# Reading the interface of a minibinder and an endonuclease domain

A tryptophan projects from a helix of our target, beside a strand whose backbone edge is open to a partner. The target is a PD(D/E)XK endonuclease domain-containing protein from Paenibacillaceae, and the binder is a 94-residue minibinder. Every structure and binding outcome here is a model's prediction, and nothing is measured at the bench.

The target sequence: MISEYSSNHTHITGDFGEHLIMYWLSKNGYECVLVRHVGIDIIASKNGERIGISVKSRSRKEGTNNFKFTMIKPLEHVRKIKETCASFACKEYFAFILDQMGIIYGYLIPLSVIEKYYSVSAKSSQDWNMQKLTNDANTISFQLNWA

The starting binder: SAARSVIISLRRRDGAIREIRVENGRNTITADIDPESGRPTIAEADLGADPRRAIAELRRLLLRYADLAAYVFGYYGEDPRRVRRQIRAFARSI

Computed backbone of the complex, before any changes:
């Protein structure tokens, strides 16, 4: 008998995160392709709109409640996504999947929103806070609680 | 716009789904689920100034996200067909 999901909670892997985003978008009318290119993981297309998506997934340790994603060399990452998206005629997006406290959080955020809230520079790292970014009307998010 | 954010919560007890909740940042509906029949009964609602609009938006979100929720909860051990069916029954009940 299970009174909750088991104590051996399955952590989100990178593969699951990418497939979750593709599934989410496909159910919203996008045709999605998983790609093997620097800067993006997914290209999604709907009604002449094409978006290129870089996916980040995090599973937090039990008891952790942290909405920050640490981005290593964020300026280099932003330059790479811009270059790749220009080549594929895509708008630049980030997707974040966060698994913590018995909750799955999903976020789809345009690069323009990231740049609105953060001064992306040649730092070695920068924390992007999902609580801050979800204040923007152009951030799309979902939250699934199973506890 | 209301389709941009959603929270769907599923509470289990004794291997059965007992409660489903949907929220869009402004409005909330919670249903108790009969463990034998699966029948939803509205237990709580915060619909604000325009209840008809709030219900229509929350119903739309439940239907739009039923498959995603089934996929995610299925990954964590639920029966995805049961989850999908329960969310759709909840959407019809409101």
């Amino acid at each position: 008998m299970i009174s909750e999901y088991s104590s051996n909670h399955t952590h989100i892997t990178g593969d699951f995160g990418e497939h979750l985003i593709m599934y989410w978008l496909s159910k919203n009318g996008y045709e999605c392709v998983l790609v093997r290119h620097v800067g993006i993981d997914i290209i999604a297309s709907k009604n002449g709109e094409r978006i290129g998506i870089s996916v980040k997934s995090r599973s937090r340790k039990e008891g952790t409640n942290n909405f920050k994603f640490t981005m290593i060399k964020p300026l280099e990452h932003v330059r790479k996504i811009k270059e790749t998206c220009a080549s594929f005629a895509c708008k630049e997006y980030f997707a974040f999947i966060l698994d913590q406290m018995g909750i799955i959080y999903g976020y789809l955020i345009p690069l323009s929103v990231i740049e609105k809230y953060y001064s992306v520079s040649a730092k070695s790292s920068q924390d992007w806070n999902m609580q801050k970014l979800t204040n923007d009307a152009n951030t799309i998010s979902f939250q699934l609680n199973w506890a | 716009s209301a389709a941009r954010s959603v929270i769907i919560s599923l509470r289990r007890r004794d291997g059965a789904i007992r409660e489903i909740r949907v929220e869009n940042g402004r409005n909330t509906i919670t249903a108790d689920i009969d463990p034998e029949s699966g029948r939803p009964t509205i237990a709580e609602a915060d619909l604000g100034a325009d209840p008809r609009r709030a219900i229509a938006e929350l119903r739309r979100l439940l239907l739009r996200y039923a498959d995603l929720a089934a996929y995610v909860f299925g990954y964590y051990g639920e029966d995805p067909r049961r989850v999908r069916r329960q969310i759709r029954a909840f959407a019809r009940s409101i």

That tryptophan is the target's W24. At the start, the binder's first strand pairs with the target strand from S141 to N145, while its helix lies across target F16, L20, Y23 and W24. Each round mutates the parent, meaning the best design so far.

## The paired strand and the helix beside it

Binder I8 pairs with the target's backbone and rests on L144, while binder L68 sits against target L20, W24 and F142. Should I8->Q/L68->A be considered a gain-of-binding variant? No, it is predicted to lose binding heavily, and the model cannot place it reliably. Both mutations remove hydrophobic surface from the heart of the site, so either could be responsible.

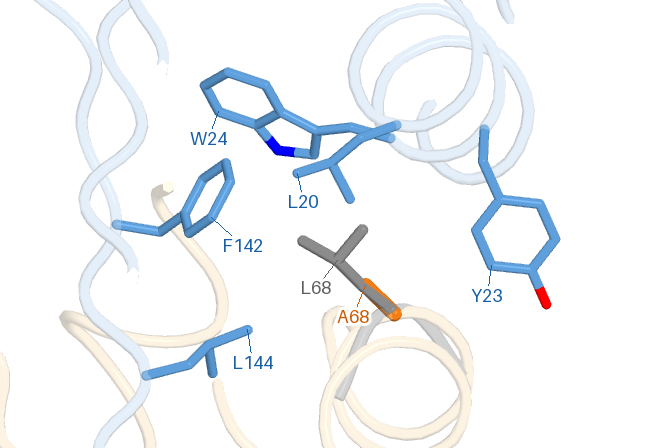
L68->A, laid onto the parent's pose, near target L20, W24 and F142, with the old side chain gray, the new one orange and target residues blue. These views use one predicted model apiece and draw its polar contacts as dashes; the text goes by what most predictions agree on, which may be fewer bonds.

Binder A2 has no lasting contact, while R4 hydrogen-bonds to the backbones of target A137 and S141 and leans on I140. Does A2->N/R4->N hold the target more tightly? Seemingly yes, by prediction, and it becomes the parent. N2 hydrogen-bonds to the target's T139 backbone, though N4 only grazes I140 and S141. Elsewhere, binder S5 gains a bond to the S141 backbone and R64 engages target N28. Small amides may suit this loop's exposed backbone, but we cannot divide the credit.

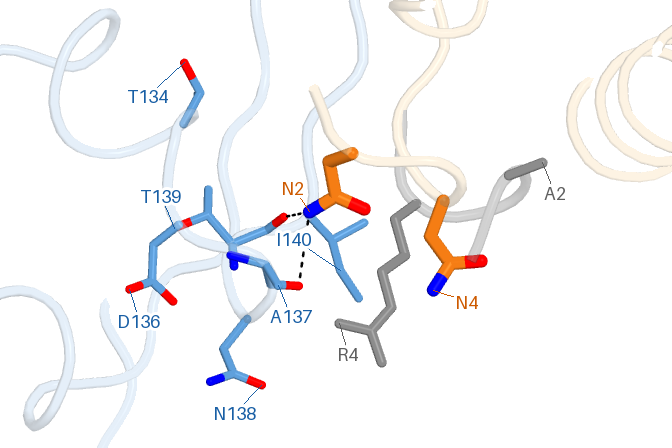
A2->N/R4->N beside target T134 and D136 through I140.

Binder S9 touches and hydrogen-bonds to target N145, and R64 does the same with N28. Does S9->N/R64->H lose or gain affinity? It loses predicted affinity, so the parent stays. H64 keeps both interactions, but N9 drops its hydrogen bond, as does binder N2 with T139. Perhaps serine's short reach suits N145 better, though histidine may share the blame.

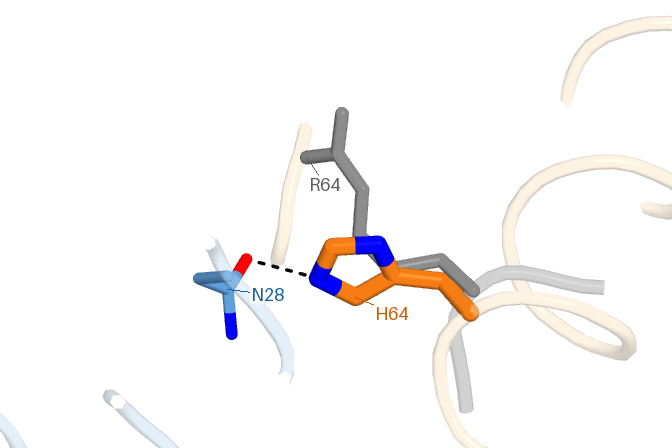
R64->H beside target N28.

Binder R12 lies on target W146 and A147, pairing with the latter's backbone, and Y71 covers F16, L20 and Y23. What is your best estimate: does R12->I/Y71->R strengthen, weaken or preserve binding? It weakens it greatly, by this estimate, leaving no dependable pose. Isoleucine may cover W146 less well, or a positive charge may sit poorly on the hydrophobic helix face.

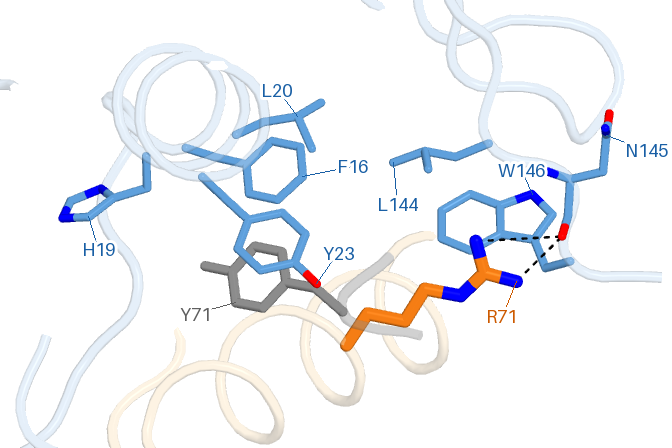
Y71->R near target F16, H19, L20 and Y23.

Binder R11 only brushes target A147. Is R11->F a weaker or stronger partner? Apparently neither, in the model, and we keep the parent. The ring settles against A147, while binder S5 loses its bond to the S141 backbone. Covering a lone alanine at the chain's end probably offers little.

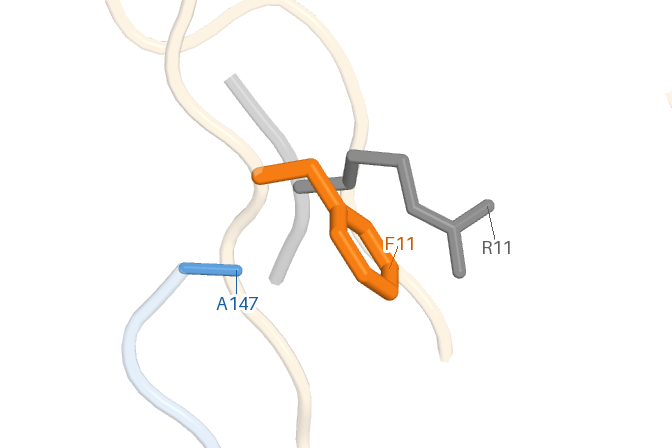
R11->F beside target A147.

## The aromatic face and its surroundings

Binder Y65 lies against target W24 and F142 and hydrogen-bonds to W24, while Y75 touches F16. Does Y65->F/Y75->W tend to improve or spoil binding? It tends to improve predicted binding, and both mutations are carried forward. F65 keeps the packing without the hydroxyl, and W75 spans target H9 as well as F16. Binder S1 and N2 gain hydrogen bonds to target N135 and T134, while R64 lets go of N28 and S9 stops packing on N145. The broader ring plausibly helps, but neither mutation is tested alone.

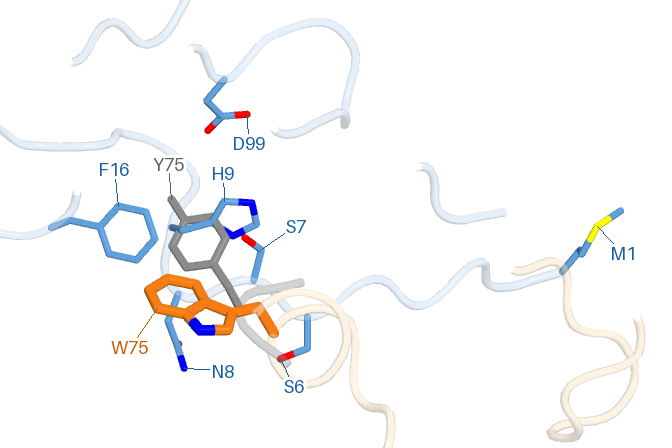
Y75->W near target H9, F16 and D99.

Binder A69 just grazes target L144, and W75 covers H9 and F16. Does A69->Y/W75->L count as a gain of binding? No, the predicted loss is large, with no trustworthy docked structure. Tyrosine may crowd a space that fits alanine, and leucine offers less flat surface than tryptophan.

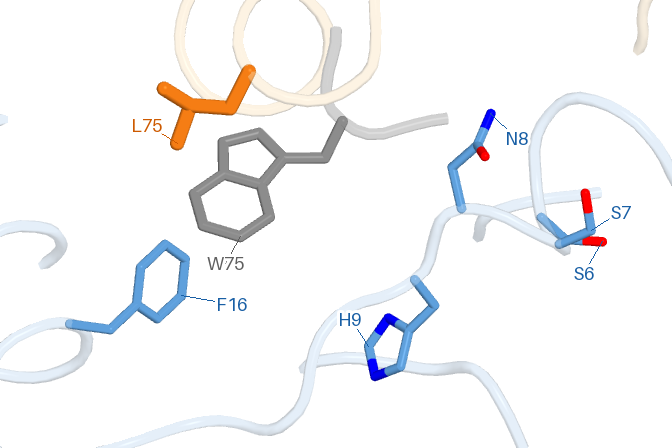
W75->L near target S6 through H9 and F16.

Binder E23, on the second strand, makes no steady contact with the target. Does E23->R hold on more tightly? Seemingly yes: its computed grip improves, and it becomes the parent. R23 stays clear of the target too, yet binder N4 now rests on I140 and pairs with S141. The charge reversal may act through the binder's own fold; direct contacts do not explain it.

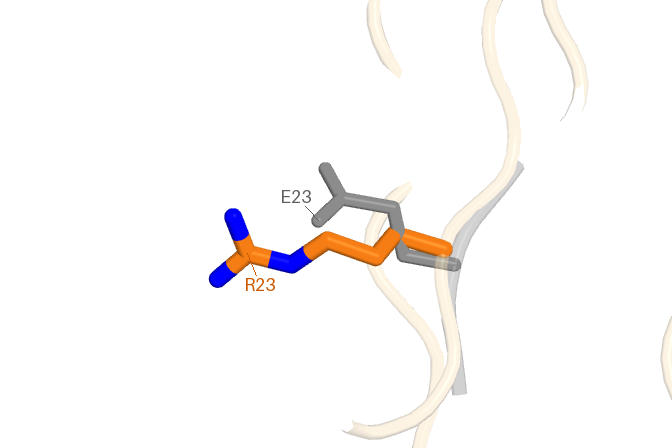
E23->R, with no target residue close enough to draw.

Besides touching target I140 and pairing with S141, binder N4 hydrogen-bonds to the A137 backbone. Can you tell whether N4->F loses or gains affinity? It loses a great deal of predicted affinity, and no convincing complex forms. Arginine and asparagine are both accommodated here, so the likely trouble is a rigid, nonpolar ring facing backbone groups that need polar partners.

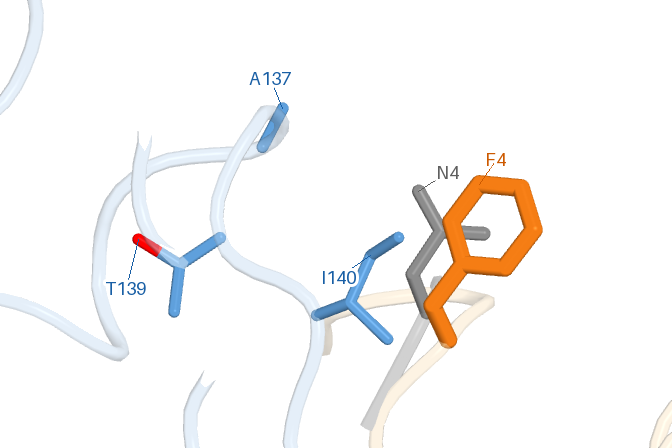
N4->F beside target A137, T139 and I140.

Binder Y71 now rests on target L20 and Y23. Would you estimate that Y71->E strengthens, weakens or preserves binding? It weakens it sharply, by this estimate. E71 touches only Y23, which binder D67 also picks up, and N4 loses its bond to A137. Uncovering L20 may be costly in this parent.

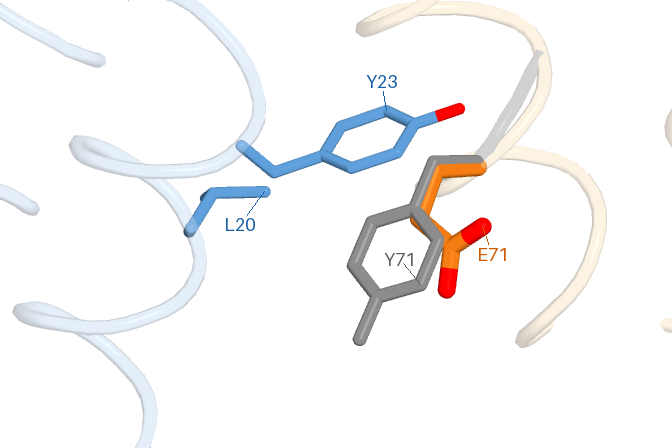
Y71->E beside target L20 and Y23.

Binder V6 pairs with the backbones of target S141 and Q143, its side chain against F142. Is V6->Y a weaker or stronger partner? Much weaker, it appears, as the model finds no secure placement. Valine is compact and favors strands, whereas tyrosine probably lacks room and disturbs the pairing.

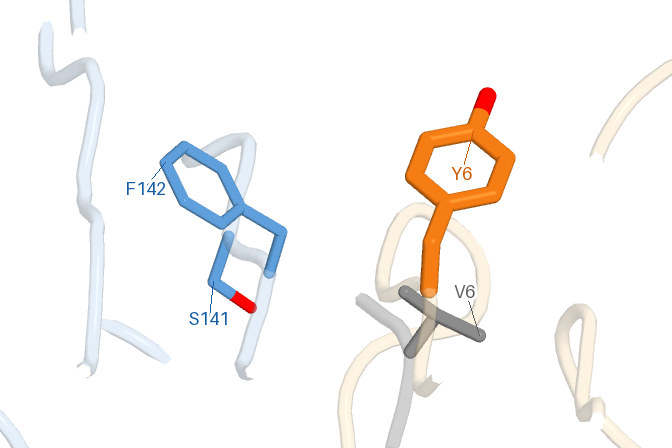
V6->Y beside target S141 and F142.

Binder A45 sits in a loop without lasting target contact, and Y71 still lies on target L20 and Y23. Does A45->P/Y71->E tend to improve or spoil binding? It tends to improve it, in the prediction, and this is our new parent. P45 makes no steady contact, and E71 again touches only Y23. Binder V72 gains contact with L20, D67 with Y23, and the R64 backbone bonds to W24, while L10 leaves W146.

Since Y71->E alone fares badly in the same parent, the proline makes the difference. It may stiffen its loop and help the helix settle, but that is conjecture, and we should not conclude that glutamate itself is favorable.

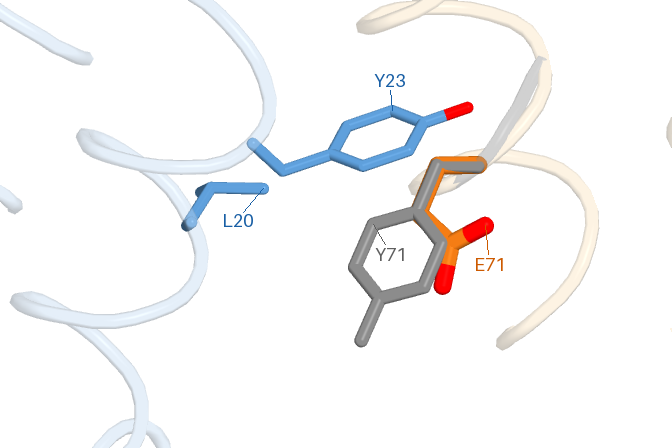
Y71->E, here paired with A45->P, beside target L20 and Y23.

Binder R11 skims target A147, and W75 rests on F16. Should we call R11->V/W75->Y a gain-of-binding variant? No, computed binding falls steeply. V11 still skims A147 and Y75 still meets F16, so the contacts explain little. Position 11 tolerates phenylalanine, which casts some suspicion on the smaller ring at 75 without clearing valine.

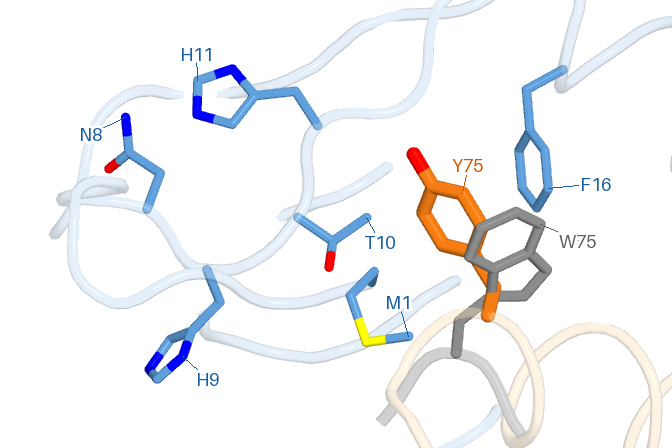
W75->Y near target N8 through H11 and F16.

## The helix core and the strand's polar side

Binder L68 nestles among target L20, W24 and F142, and Y76 lies against H9 and W146. Does L68->D/Y76->F grip more tightly? Seemingly not; its predicted grip loosens drastically, with no reliable pose. Burying a carboxylate among hydrophobic residues is the likelier problem, although phenylalanine also lacks the hydroxyl that could bond to target D99, as Y76 does in the starting design.

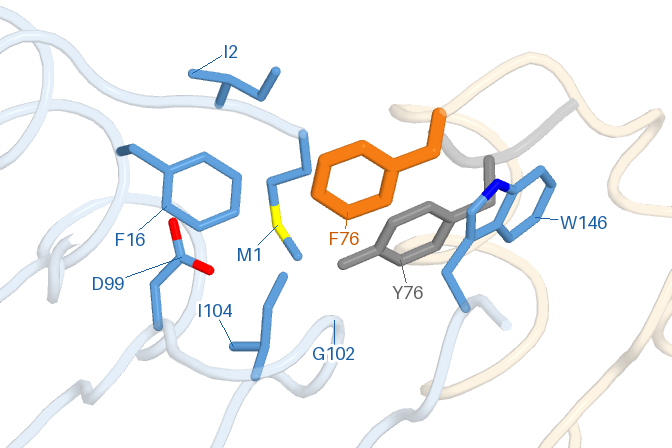
Y76->F near target F16, D99, I104 and W146.

Binder S5 hydrogen-bonds to target S141, and F65 lies on W24 and F142. Would you say S5->R/F65->V loses or gains affinity? It loses predicted affinity by a wide margin, and its placement is uncertain. Valine probably cannot replace a ring between two aromatics, while arginine may be too long for serine's close hydrogen bond.

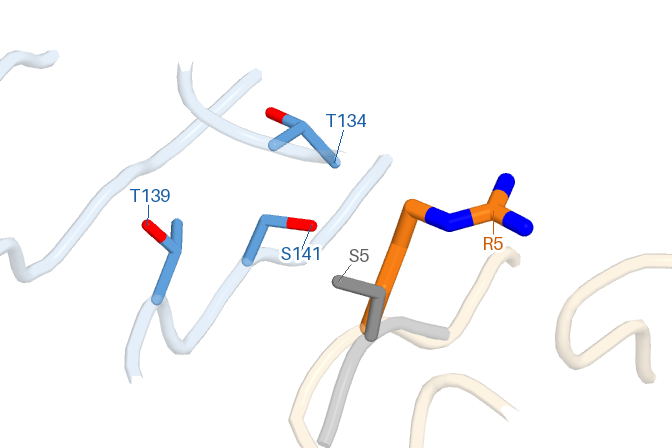
S5->R, laid onto the parent's pose, near target T134, T139 and S141.

Take binder S5 again, bonded to target S141, together with E78, which hardly reaches W146. What is your estimate for S5->V/E78->W: strengthened, weakened or preserved? Severely weakened, by this estimate, without a credible pose. Valine has no hydroxyl to offer S141, and tryptophan adds bulk to a loop. Serine looks useful, though both of its replacements come with a second mutation.

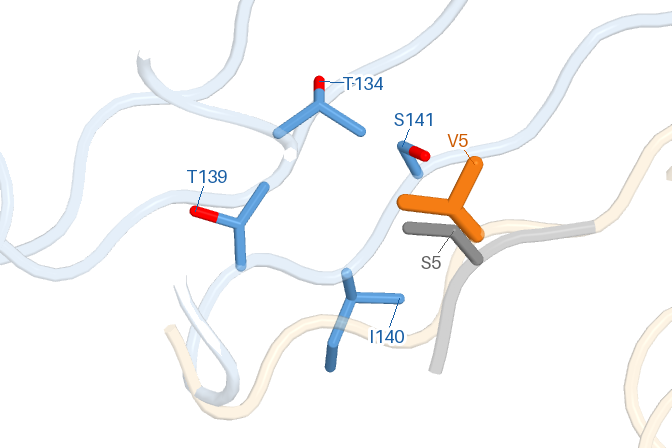
S5->V, laid onto the parent's pose, near target T134 and T139 through S141.

Binder D67 touches target Y23 and K27, and A69 grazes L144. Is D67->I/A69->V the weaker or stronger partner? Far weaker, it appears, since the model cannot settle on a complex. Isoleucine removes a negative charge beside the target's lysine, and both new residues branch near the backbone, which helices tend to dislike.

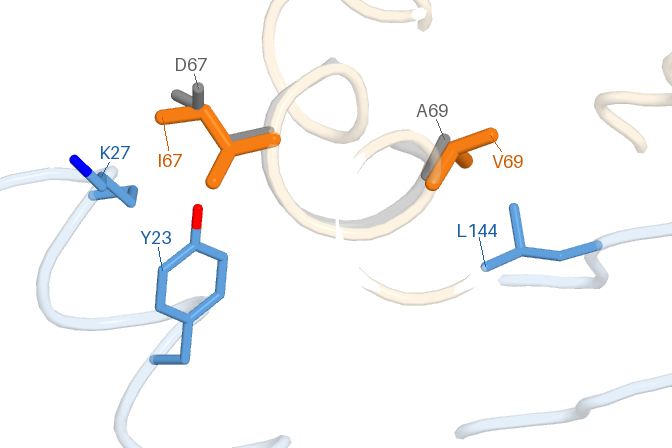
D67->I/A69->V, laid onto the parent's pose, near target Y23, K27 and L144.

Binder A69 remains at the fringe of target L144, and E71 touches Y23. Does A69->L/E71->M tend to improve or spoil binding? It tends to spoil predicted binding badly, again without a believable pose. Methionine seems chemically reasonable beside L20 and Y23, so crowding at 69 is the natural suspect. Every enlargement there accompanies a large loss, though none is isolated.

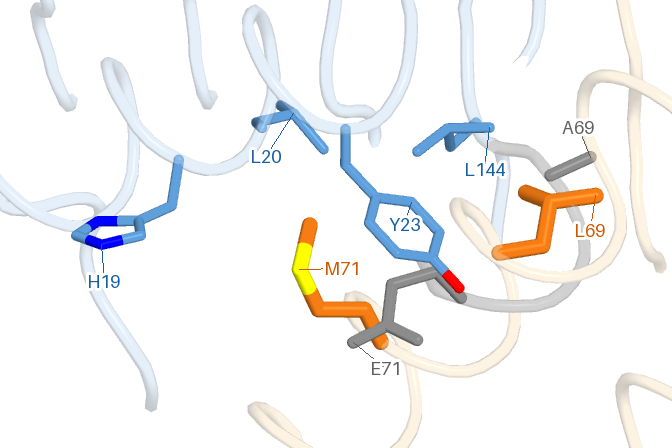
A69->L/E71->M near target H19, L20, Y23 and L144.

## What this target asks of a binder

The best design is the parent that emerges from A45->P/Y71->E, and it also carries A2->N/R4->N, Y65->F/Y75->W and E23->R. It is predicted to bind far better than the start, with a confidently modelled interface.

Its sequence: SNANSVIISLRRRDGAIREIRVRNGRNTITADIDPESGRPTIAEPDLGADPRRAIAELRRLLLRFADLAAEVFGWYGEDPRRVRRQIRAFARSI

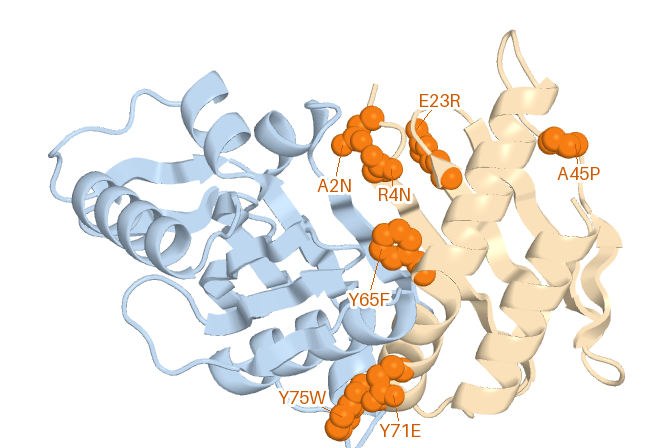
The whole final complex, with the target pale blue, the binder pale orange and side chains that differ from the start as orange spheres.

The predictions favor a binder strand that pairs with the target's backbone from S141 to A147, using binder positions 4, 6, 8, 10 and 12. Compact hydrophobic V6 and I8 meet target F142 and L144, while S5 and S9 offer short hydrogen bonds to S141 and N145. Asparagines at 2 and 4 suit the approach to the target's T134 to I140 stretch.

On the binder's helix, they favor hydrophobic cover: F65 and L68 against target W24 and F142, V72 against L20, I104 and L144, and F73 and Y76 against W146. A broad ring at 75 suits target F16, and an acidic residue at 67 suits K27. Glutamate at 71 fares well only alongside P45, which, like R23, helps without any steady target contact.

The clearest things to avoid, by these predictions, are phenylalanine at 4 and tyrosine at 6. Paired mutations argue more tentatively against shrinking 65 or 75, making 68 small or charged, replacing S5, and putting anything larger than alanine at 69.